Engineer: The target is a histidine kinase from Clostridiaceae, possibly just one domain of it: MESGRFSMNVTEVDLNEVIRASIVKFETKINDKKLRVDISLDSEHQYVAADRDRLIQVVTNLLDNAVKHSPAEGHVEVSTKVKGKKVTVAIYNDGMPISDADLKNIWSRFYKADRSRTQKESTGLGLPIVRNILSQLGENVWVENRETGVVFQFTLSKT

The starting design is a 64-residue minibinder: DFFFFTSSNREFQRALQLRLILRRLLEEYKKRNGDDDDSEFVKTIRRGMEALDQLMRVHARVSQ

Computed backbone of the complex, before any changes:
């Protein structure tokens, strides 16, 4: 009947299952950097309107970003907060703040904020894909510097 | 709003933390003793990691 160009299949998705399943995928990378991972979900289940595969893509791209940019033995935190009909997902990592220049450009296709010689498996496409998916769902994504790190946050709509 | 960890979320986090501890223990053992998969110590740790992996998958609903 009706669909966007990206053929989204919006259904009732358990956000908290998606988060937990996605974290499992990063166990080896978490172990290799000796990261401390904390998970603060608002309930056992949190049902949202989303395309399950696209939501998995959002969560895994943001987790990959958080793990990649965390220092060894750093802290990563995944949390949710319910406010009214919205759920905000926050993915925090320890690390250096994002510069003003990078803040302007991190959502741009092919932009790479890290100018270090370590550029493995980075295409500069993860964050633009996240923004694109969330925009098609009518949701928002943003980033904020914290005293000790960076947090990426996005919204979803409860069903 | 105040949120509470549920038993499923708490069990998932505990399993993850314990599994990471066991992986580190196994890595340290292999560093000191080489790759000895026949060791009862190694077998015991791997069985524990497997059990924790299954627990994590149940709470994550990963169909793998």
């Amino acid at each position: 009947m009706e669909s966007g160009r990206f053929s989204m299949n919006v259904t009732e998705v358990d956000l908290n299952e998606v988060i937990r399943a996605s974290i499992v995928k990063f166990e080896t990378k978490i172990n290799d950097k000796k990261l401390r991972v904390d998970i603060s979900l608002d309930s056992e289940h949190q049902y949202v309107a989303a395309d399950r595969d696209r939501l998995i893509q959002v969560v895994t791209n943001l987790l990959d970003n958080a793990v990649k940019h965390s220092p060894a033995e750093g802290h990563v935190e995944v949390s949710t907060k319910v406010k009214g009909k919205k759920v905000t997902v926050a993915i925090y990592n320890d690390g250096m703040p994002i510069s003003d220049a990078d803040l302007k450009n991190i959502w741009s296709r092919f932009y790479k904020a890290d100018r270090s010689r370590t550029q493995k498996e980075s295409t500069g496409l993860g964050l633009p894909i996240v923004r694109n998916i969330l925009s098609q769902l009518g949701e928002n994504v943003w980033v904020e510097n914290r005293e000790t790190g960076v947090v990426f946050q996005f919204t979803l709509s409860k069903t | 709003d105040f949120f509470f960890f549920t038993s499923s979320n708490r069990e998932f986090q505990r399993a993850l933390q314990l599994r990471l501890i066991l992986r580190r223990l196994l890595e340290e053992y292999k560093k000191r003793n080489g790759d000895d998969d026949d060791s009862e110590f190694v077998k015991t740790i791997r069985r524990g990691m497997e059990a924790l992996d299954q627990l994590m998958r149940v709470h994550a609903r990963v169909s793998q």

Where does it sit?

Analyst: It lies along a target helix bearing Glu17, Arg20, Ala21, Ile23, Val24, Glu27, Thr28, Ile30 and Asn31, and reaches a neighboring strand at Val37 to Ile39 and a loop at Leu41 to Glu44. The binder's first helix supplies most contacts, with others near the end of its second. All structures and binding effects here come from prediction, and none from laboratory measurement.

Engineer: With the starting design as the current lead, what does binder Arg23 to His do?

Analyst: It is expected to reduce affinity. Arg23 forms a salt bridge with target Glu27, hydrogen bonds to Thr28, and rests against Thr28 and Asn31. Histidine is shorter and mostly uncharged, so it probably cannot keep that bridge. The mutant has no reliable placement on the target.

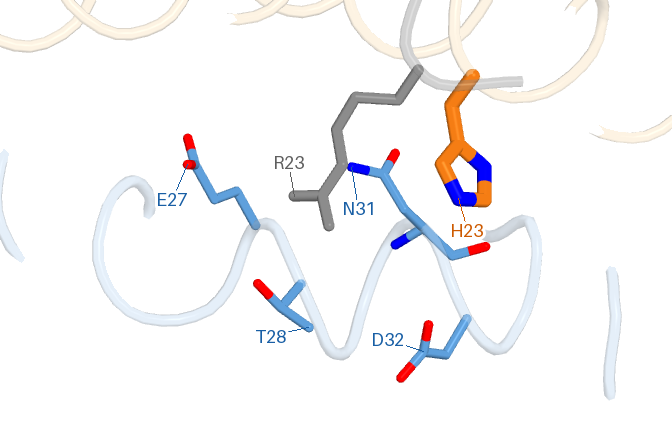
Binder Arg23 to His near target Glu27, Thr28, Asn31 and Asp32, with the old side chain gray, the new one orange and target residues blue. The close-ups each come from a single predicted structure, whose polar contacts are dashed; the text goes by what most predictions agree on, which may be fewer bonds.

Engineer: What about Arg46 to Lys, in the binder's second helix?

Analyst: Affinity is expected to stay about the same. Neither side chain makes lasting contact with the target, and the charge is conserved. A few contacts shift around binder Arg61 and Val62, but the lead stays.

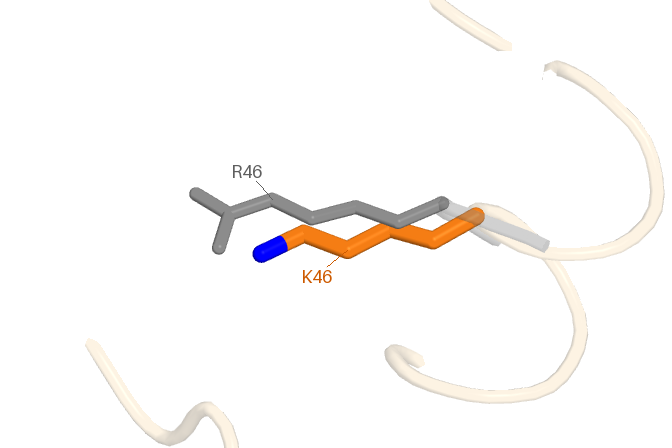
Binder Arg46 to Lys, with no target residue near enough to draw.

Engineer: And binder Phe3 to Tyr together with Phe12 to Tyr?

Analyst: That pair is expected to hurt badly. Phe3, in the opening loop, has no steady partner, whereas Phe12 nestles against target Arg20, Ile23, Val24 and Ile39. The mutant's position becomes uncertain. A hydroxyl pushed into that largely nonpolar patch is a plausible cause, though the substitutions are not separated.

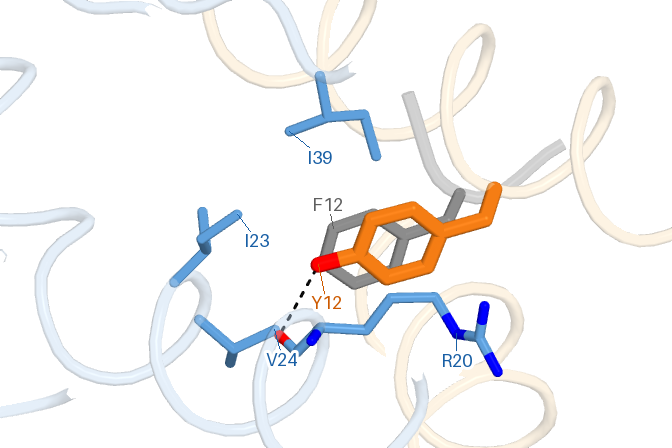
Binder Phe12 to Tyr among target Arg20, Ile23, Val24 and Ile39.

Engineer: Suppose the binder takes Arg23 to His, His59 to Ala and Arg61 to Gly.

Analyst: Together they are expected to reduce affinity, with no dependable binding arrangement. In the lead, Arg23 pairs with target Glu27, the His59 backbone hydrogen bonds to target Arg20, and Arg61 pairs with target Glu17. Arg23 to His is unfavorable alone, so this says little about the other two.

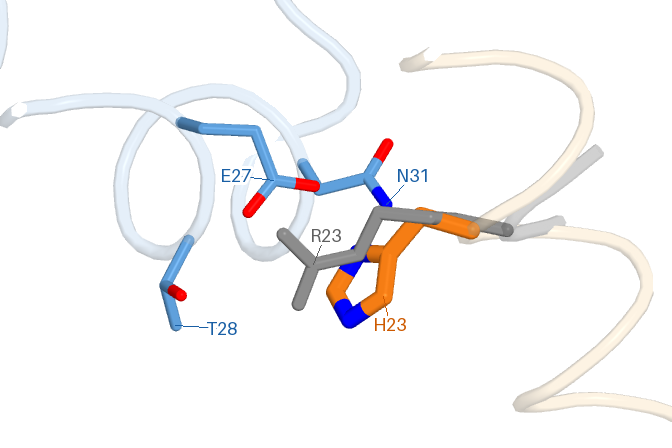
Binder Arg23 to His beside target Glu27, Thr28 and Asn31.

Engineer: How does Phe5 to Arg fare in the binder's opening loop?

Analyst: It is expected neither to help nor to hurt. Phe5 has no stable contact, and arginine only grazes target Glu44, too little, it seems, for their opposite charges to matter. Binder Ser8 gains a backbone hydrogen bond to Glu44, but the substitution is not kept.

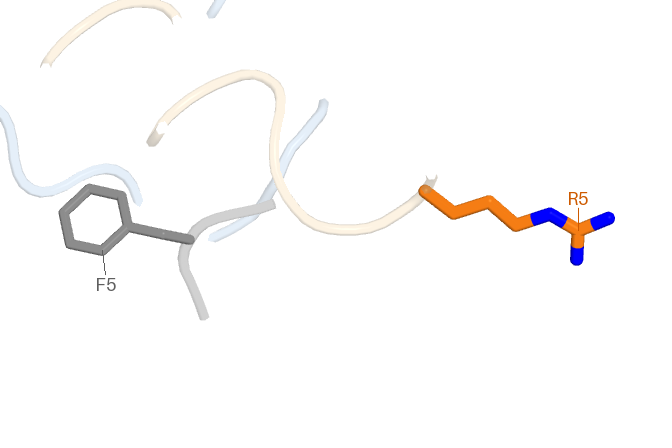
Binder Phe5 to Arg, with the old binder laid onto the new pose and no target residue within drawing range.

Engineer: What follows from binder Arg23 to Ser with Ala60 to Trp?

Analyst: These are expected to hurt. Serine lacks the length and charge to bridge to target Glu27. Ala60, late in the second helix, sits against target Arg20 and Ala21, where tryptophan may be too bulky. Either could explain why the mutant finds no convincing fit.

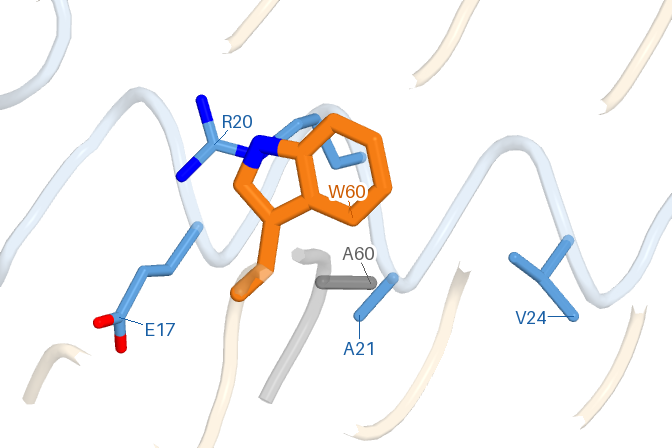
Binder Ala60 to Trp, laid onto the earlier design's pose, near target Glu17, Arg20, Ala21 and Val24.

Engineer: Take binder Arg23 to Tyr and Arg61 to Lys.

Analyst: This mutant is expected to reduce affinity, and its contacts cannot be read with confidence. Lysine keeps the charge that Arg61 offers target Glu17, while tyrosine removes the one facing target Glu27. That makes position 23 the likelier cause, without proving it.

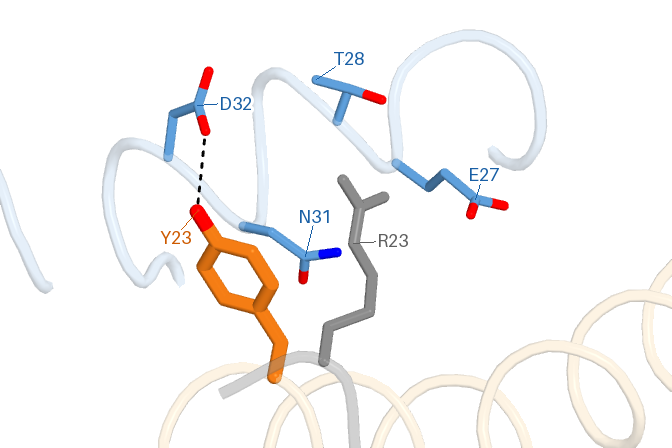
Binder Arg23 to Tyr near target Glu27, Thr28, Asn31 and Asp32.

Engineer: What about Arg19 to Glu in the binder's first helix?

Analyst: The charge reversal is expected to hurt. Arg19 lies against target Glu27 and makes another salt bridge to it, one helical turn from Arg23. Glutamate would presumably turn that attraction into repulsion, and no trustworthy complex emerges.

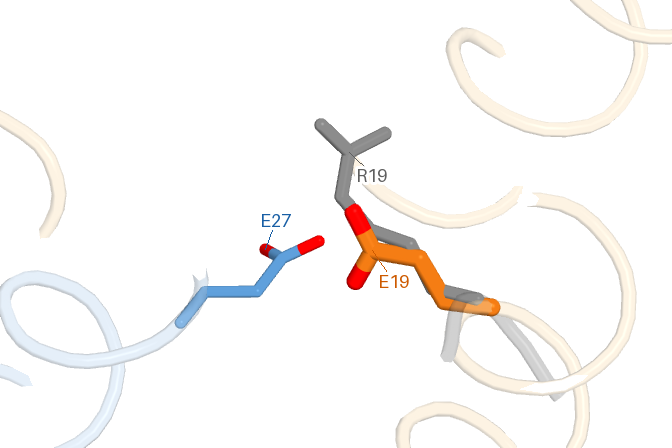
Binder Arg19 to Glu, laid onto the earlier design's pose, beside target Glu27.

Engineer: And Asp1 to Asn, at the binder's tip?

Analyst: Affinity is expected to be essentially unchanged. Neither residue engages the target, so the lost charge appears unimportant. Binder Val62 slips off target Ala21, and the lead stays as it is.

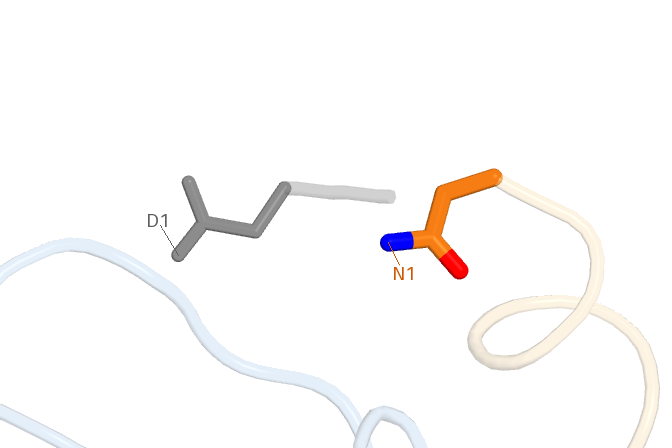
Binder Asp1 to Asn, with the old binder laid onto the new pose and no target residue close enough to show.

Engineer: How about Leu20 to Ile with the binder's own Glu27 to Lys?

Analyst: The combination is expected to reduce affinity. Leu20 fits against target Ile30 and Asn31, and binder Glu27 hydrogen bonds to that same Asn31. Isoleucine branches nearer the backbone, which may spoil the fit, and lysine cannot accept a hydrogen bond as glutamate does. The mutant's placement is unresolved, and neither substitution can be singled out.

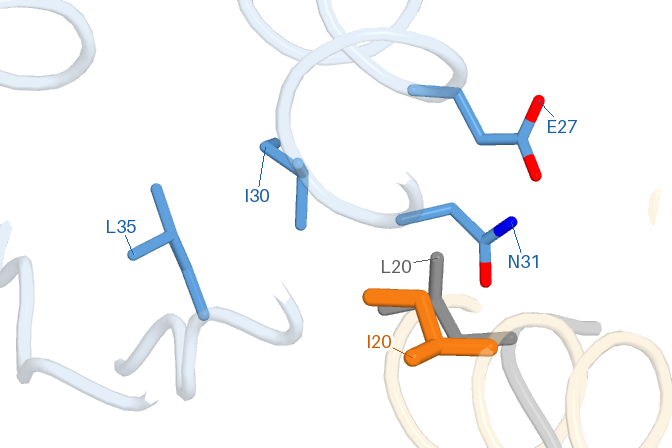
Binder Leu20 to Ile near target Glu27, Ile30, Asn31 and Leu35.

Engineer: What does binder Arg61 to Asn do?

Analyst: It is expected to leave affinity about level. Arg61, just past the second helix, forms a salt bridge with target Glu17. Asparagine still touches Glu17 and hydrogen bonds to it instead, suggesting that a charge is optional here. It is not carried forward.

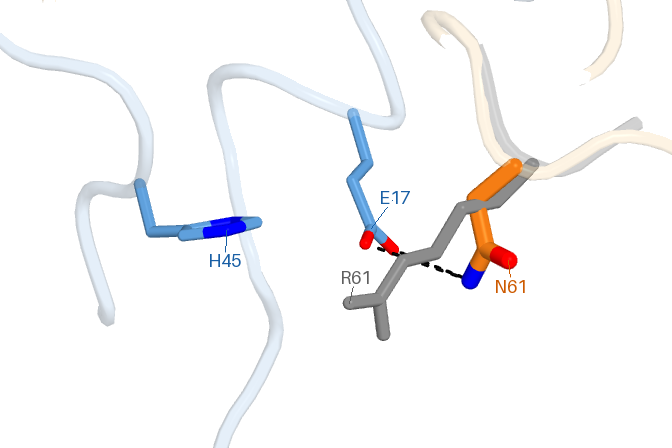
Binder Arg61 to Asn near target Glu17 and His45.

Engineer: And binder Phe12 to Arg?

Analyst: That is expected to hurt, and the binder no longer settles into a clear position. A flexible, charged chain replaces the ring lying on target Ile23, Val24 and Ile39, beside the positive Arg20. Like tyrosine, it brings a polar group to a patch that seems to prefer plain hydrocarbon.

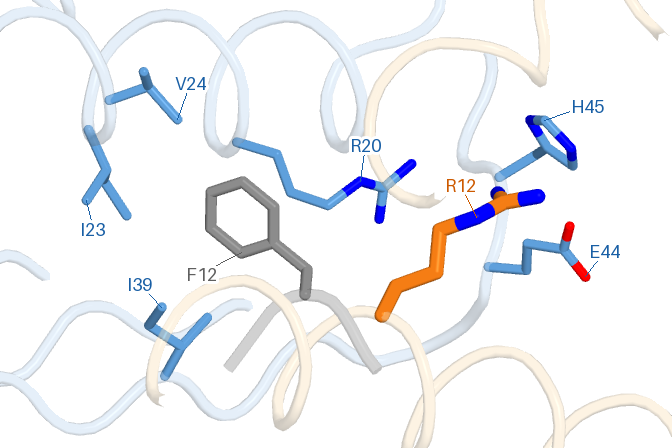
Binder Phe12 to Arg among target Arg20, Ile23, Val24, Ile39, Glu44 and His45.

Engineer: What about binder Asp53 to Arg, His59 to Ala and Arg61 to Gly?

Analyst: This trio is expected to enhance affinity, and becomes the current lead. Asp53, in the second helix, puts a negative charge near target Glu27; arginine removes it without making a steady contact. Ala59 keeps the backbone hydrogen bond to target Arg20, while Gly61 gives up the salt bridge and only brushes target Glu17. Elsewhere, binder Ser8 trades packing for a backbone hydrogen bond to target Glu44, and binder Val62 leaves target Ala21. Relief of repulsion is a reasonable explanation, but Asp53 to Arg never appears alone.

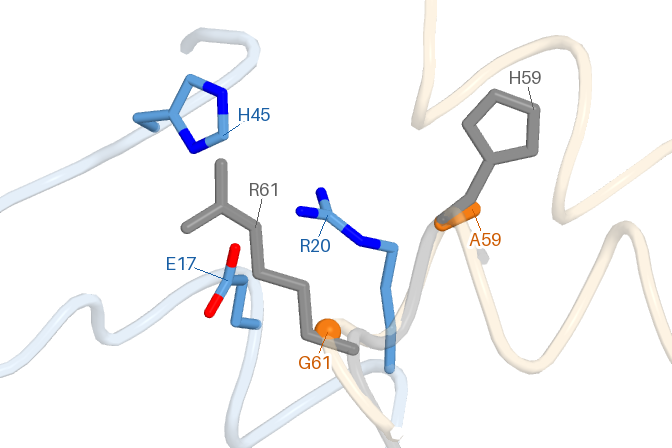
Binder His59 to Ala and Arg61 to Gly near target Glu17, Arg20 and His45.

Engineer: On that lead, what do binder Leu16 to Asp and Arg23 to Asn do?

Analyst: They are expected to reduce affinity sharply. Leu16 rests on target Val37, a poor neighbor for aspartate's charge. Arg23 bridges to target Glu27 and leans on Asn31, and neutral asparagine cannot replace that bridge. Both may contribute, and the mutant has no credible docked position.

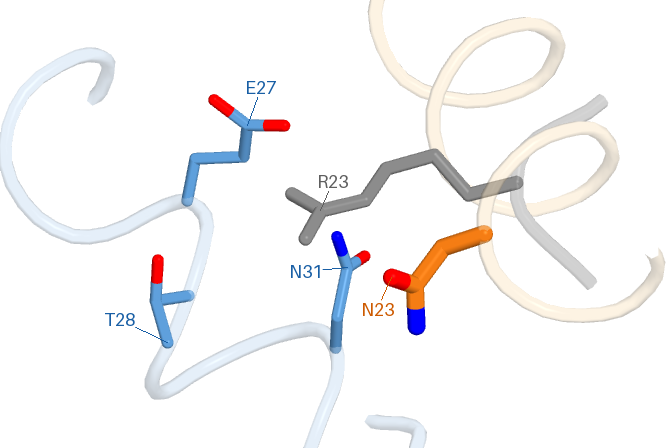
Binder Arg23 to Asn beside target Glu27, Thr28 and Asn31.

Engineer: And binder Glu40 to Pro with Val62 to Ile?

Analyst: The pair is expected to help, and both substitutions enter the current lead. Val62, in the binder's tail, has no steady contact by this point, whereas the slightly larger isoleucine reaches target Ala21. Position 40, in the second helix, has no steady target contact either way. The added nonpolar packing could explain the gain, though proline may also affect the binder's fold.

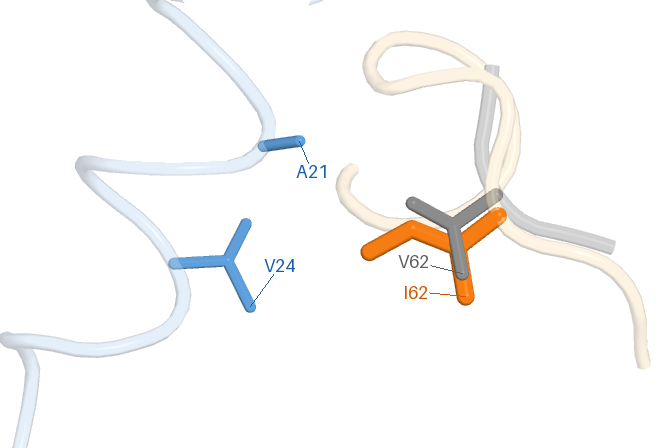
Binder Val62 to Ile near target Ala21 and Val24.

Engineer: What does binder Ser8 to Pro do?

Analyst: It is expected to enhance affinity, so it joins the lead. Ser8, early in the first helix, has a backbone hydrogen bond to target Glu44; proline loses it and only skims Arg20 and Glu44. Binder Asn9 now packs against target Glu44 and binder Ile62 against target Val24, while binder Gln13 and Leu16 lose their packing on target Asp38 and Val37, respectively. These mixed changes do not clearly explain the gain. Proline often suits a helix's first turn and may steady it.

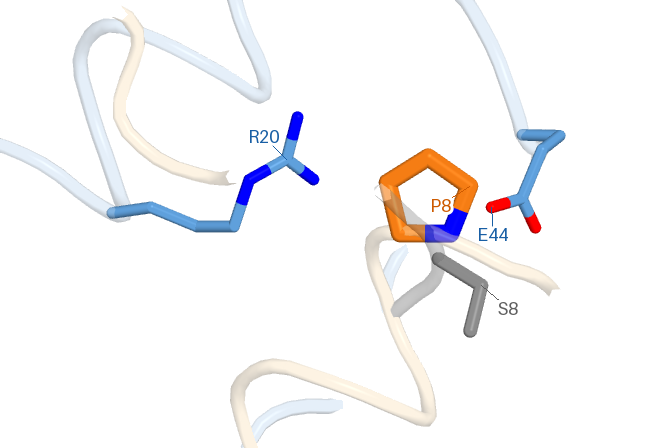
Binder Ser8 to Pro near target Arg20 and Glu44.

Engineer: Which design comes out best overall?

Analyst: That last mutant, carrying Ser8 to Pro, Glu40 to Pro, Asp53 to Arg, His59 to Ala, Arg61 to Gly and Val62 to Ile. It is expected to enhance affinity greatly over the start, and its interface is confidently predicted. Its sequence is: DFFFFTSPNREFQRALQLRLILRRLLEEYKKRNGDDDDSPFVKTIRRGMEALRQLMRVAAGISQ

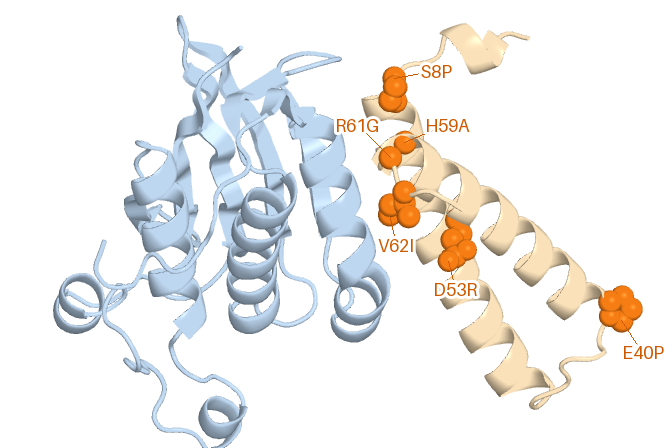
The whole final complex, with the target pale blue, the binder pale orange and side chains that differ from the start as orange spheres.

Engineer: So what does this target want from a binder?

Analyst: The predictions favor long, positive side chains at binder positions 19 and 23, both pairing with target Glu27, and a nonpolar ring, Phe12, on target Ile23, Val24 and Ile39. Binder Leu20 and Glu27 hold the region around target Asn31. Polar contacts complete the site: binder Ser7 and Asn9 bond to the target's Glu44 loop, and binder Gln13 and Gln17 to the strand backbone, though these are never varied.

The favored design also has proline at binder position 8, small Ala60 against target Arg20 and Ala21, and Ile62 on target Ala21 and Val24. The salt bridge to target Glu17 appears dispensable.

The predictions argue against replacing either arginine at target Glu27, placing negative charge near that residue, or adding polarity at binder position 12. Charge at binder position 16 and bulk at 60 also look risky, although each appears only alongside the loss of Arg23.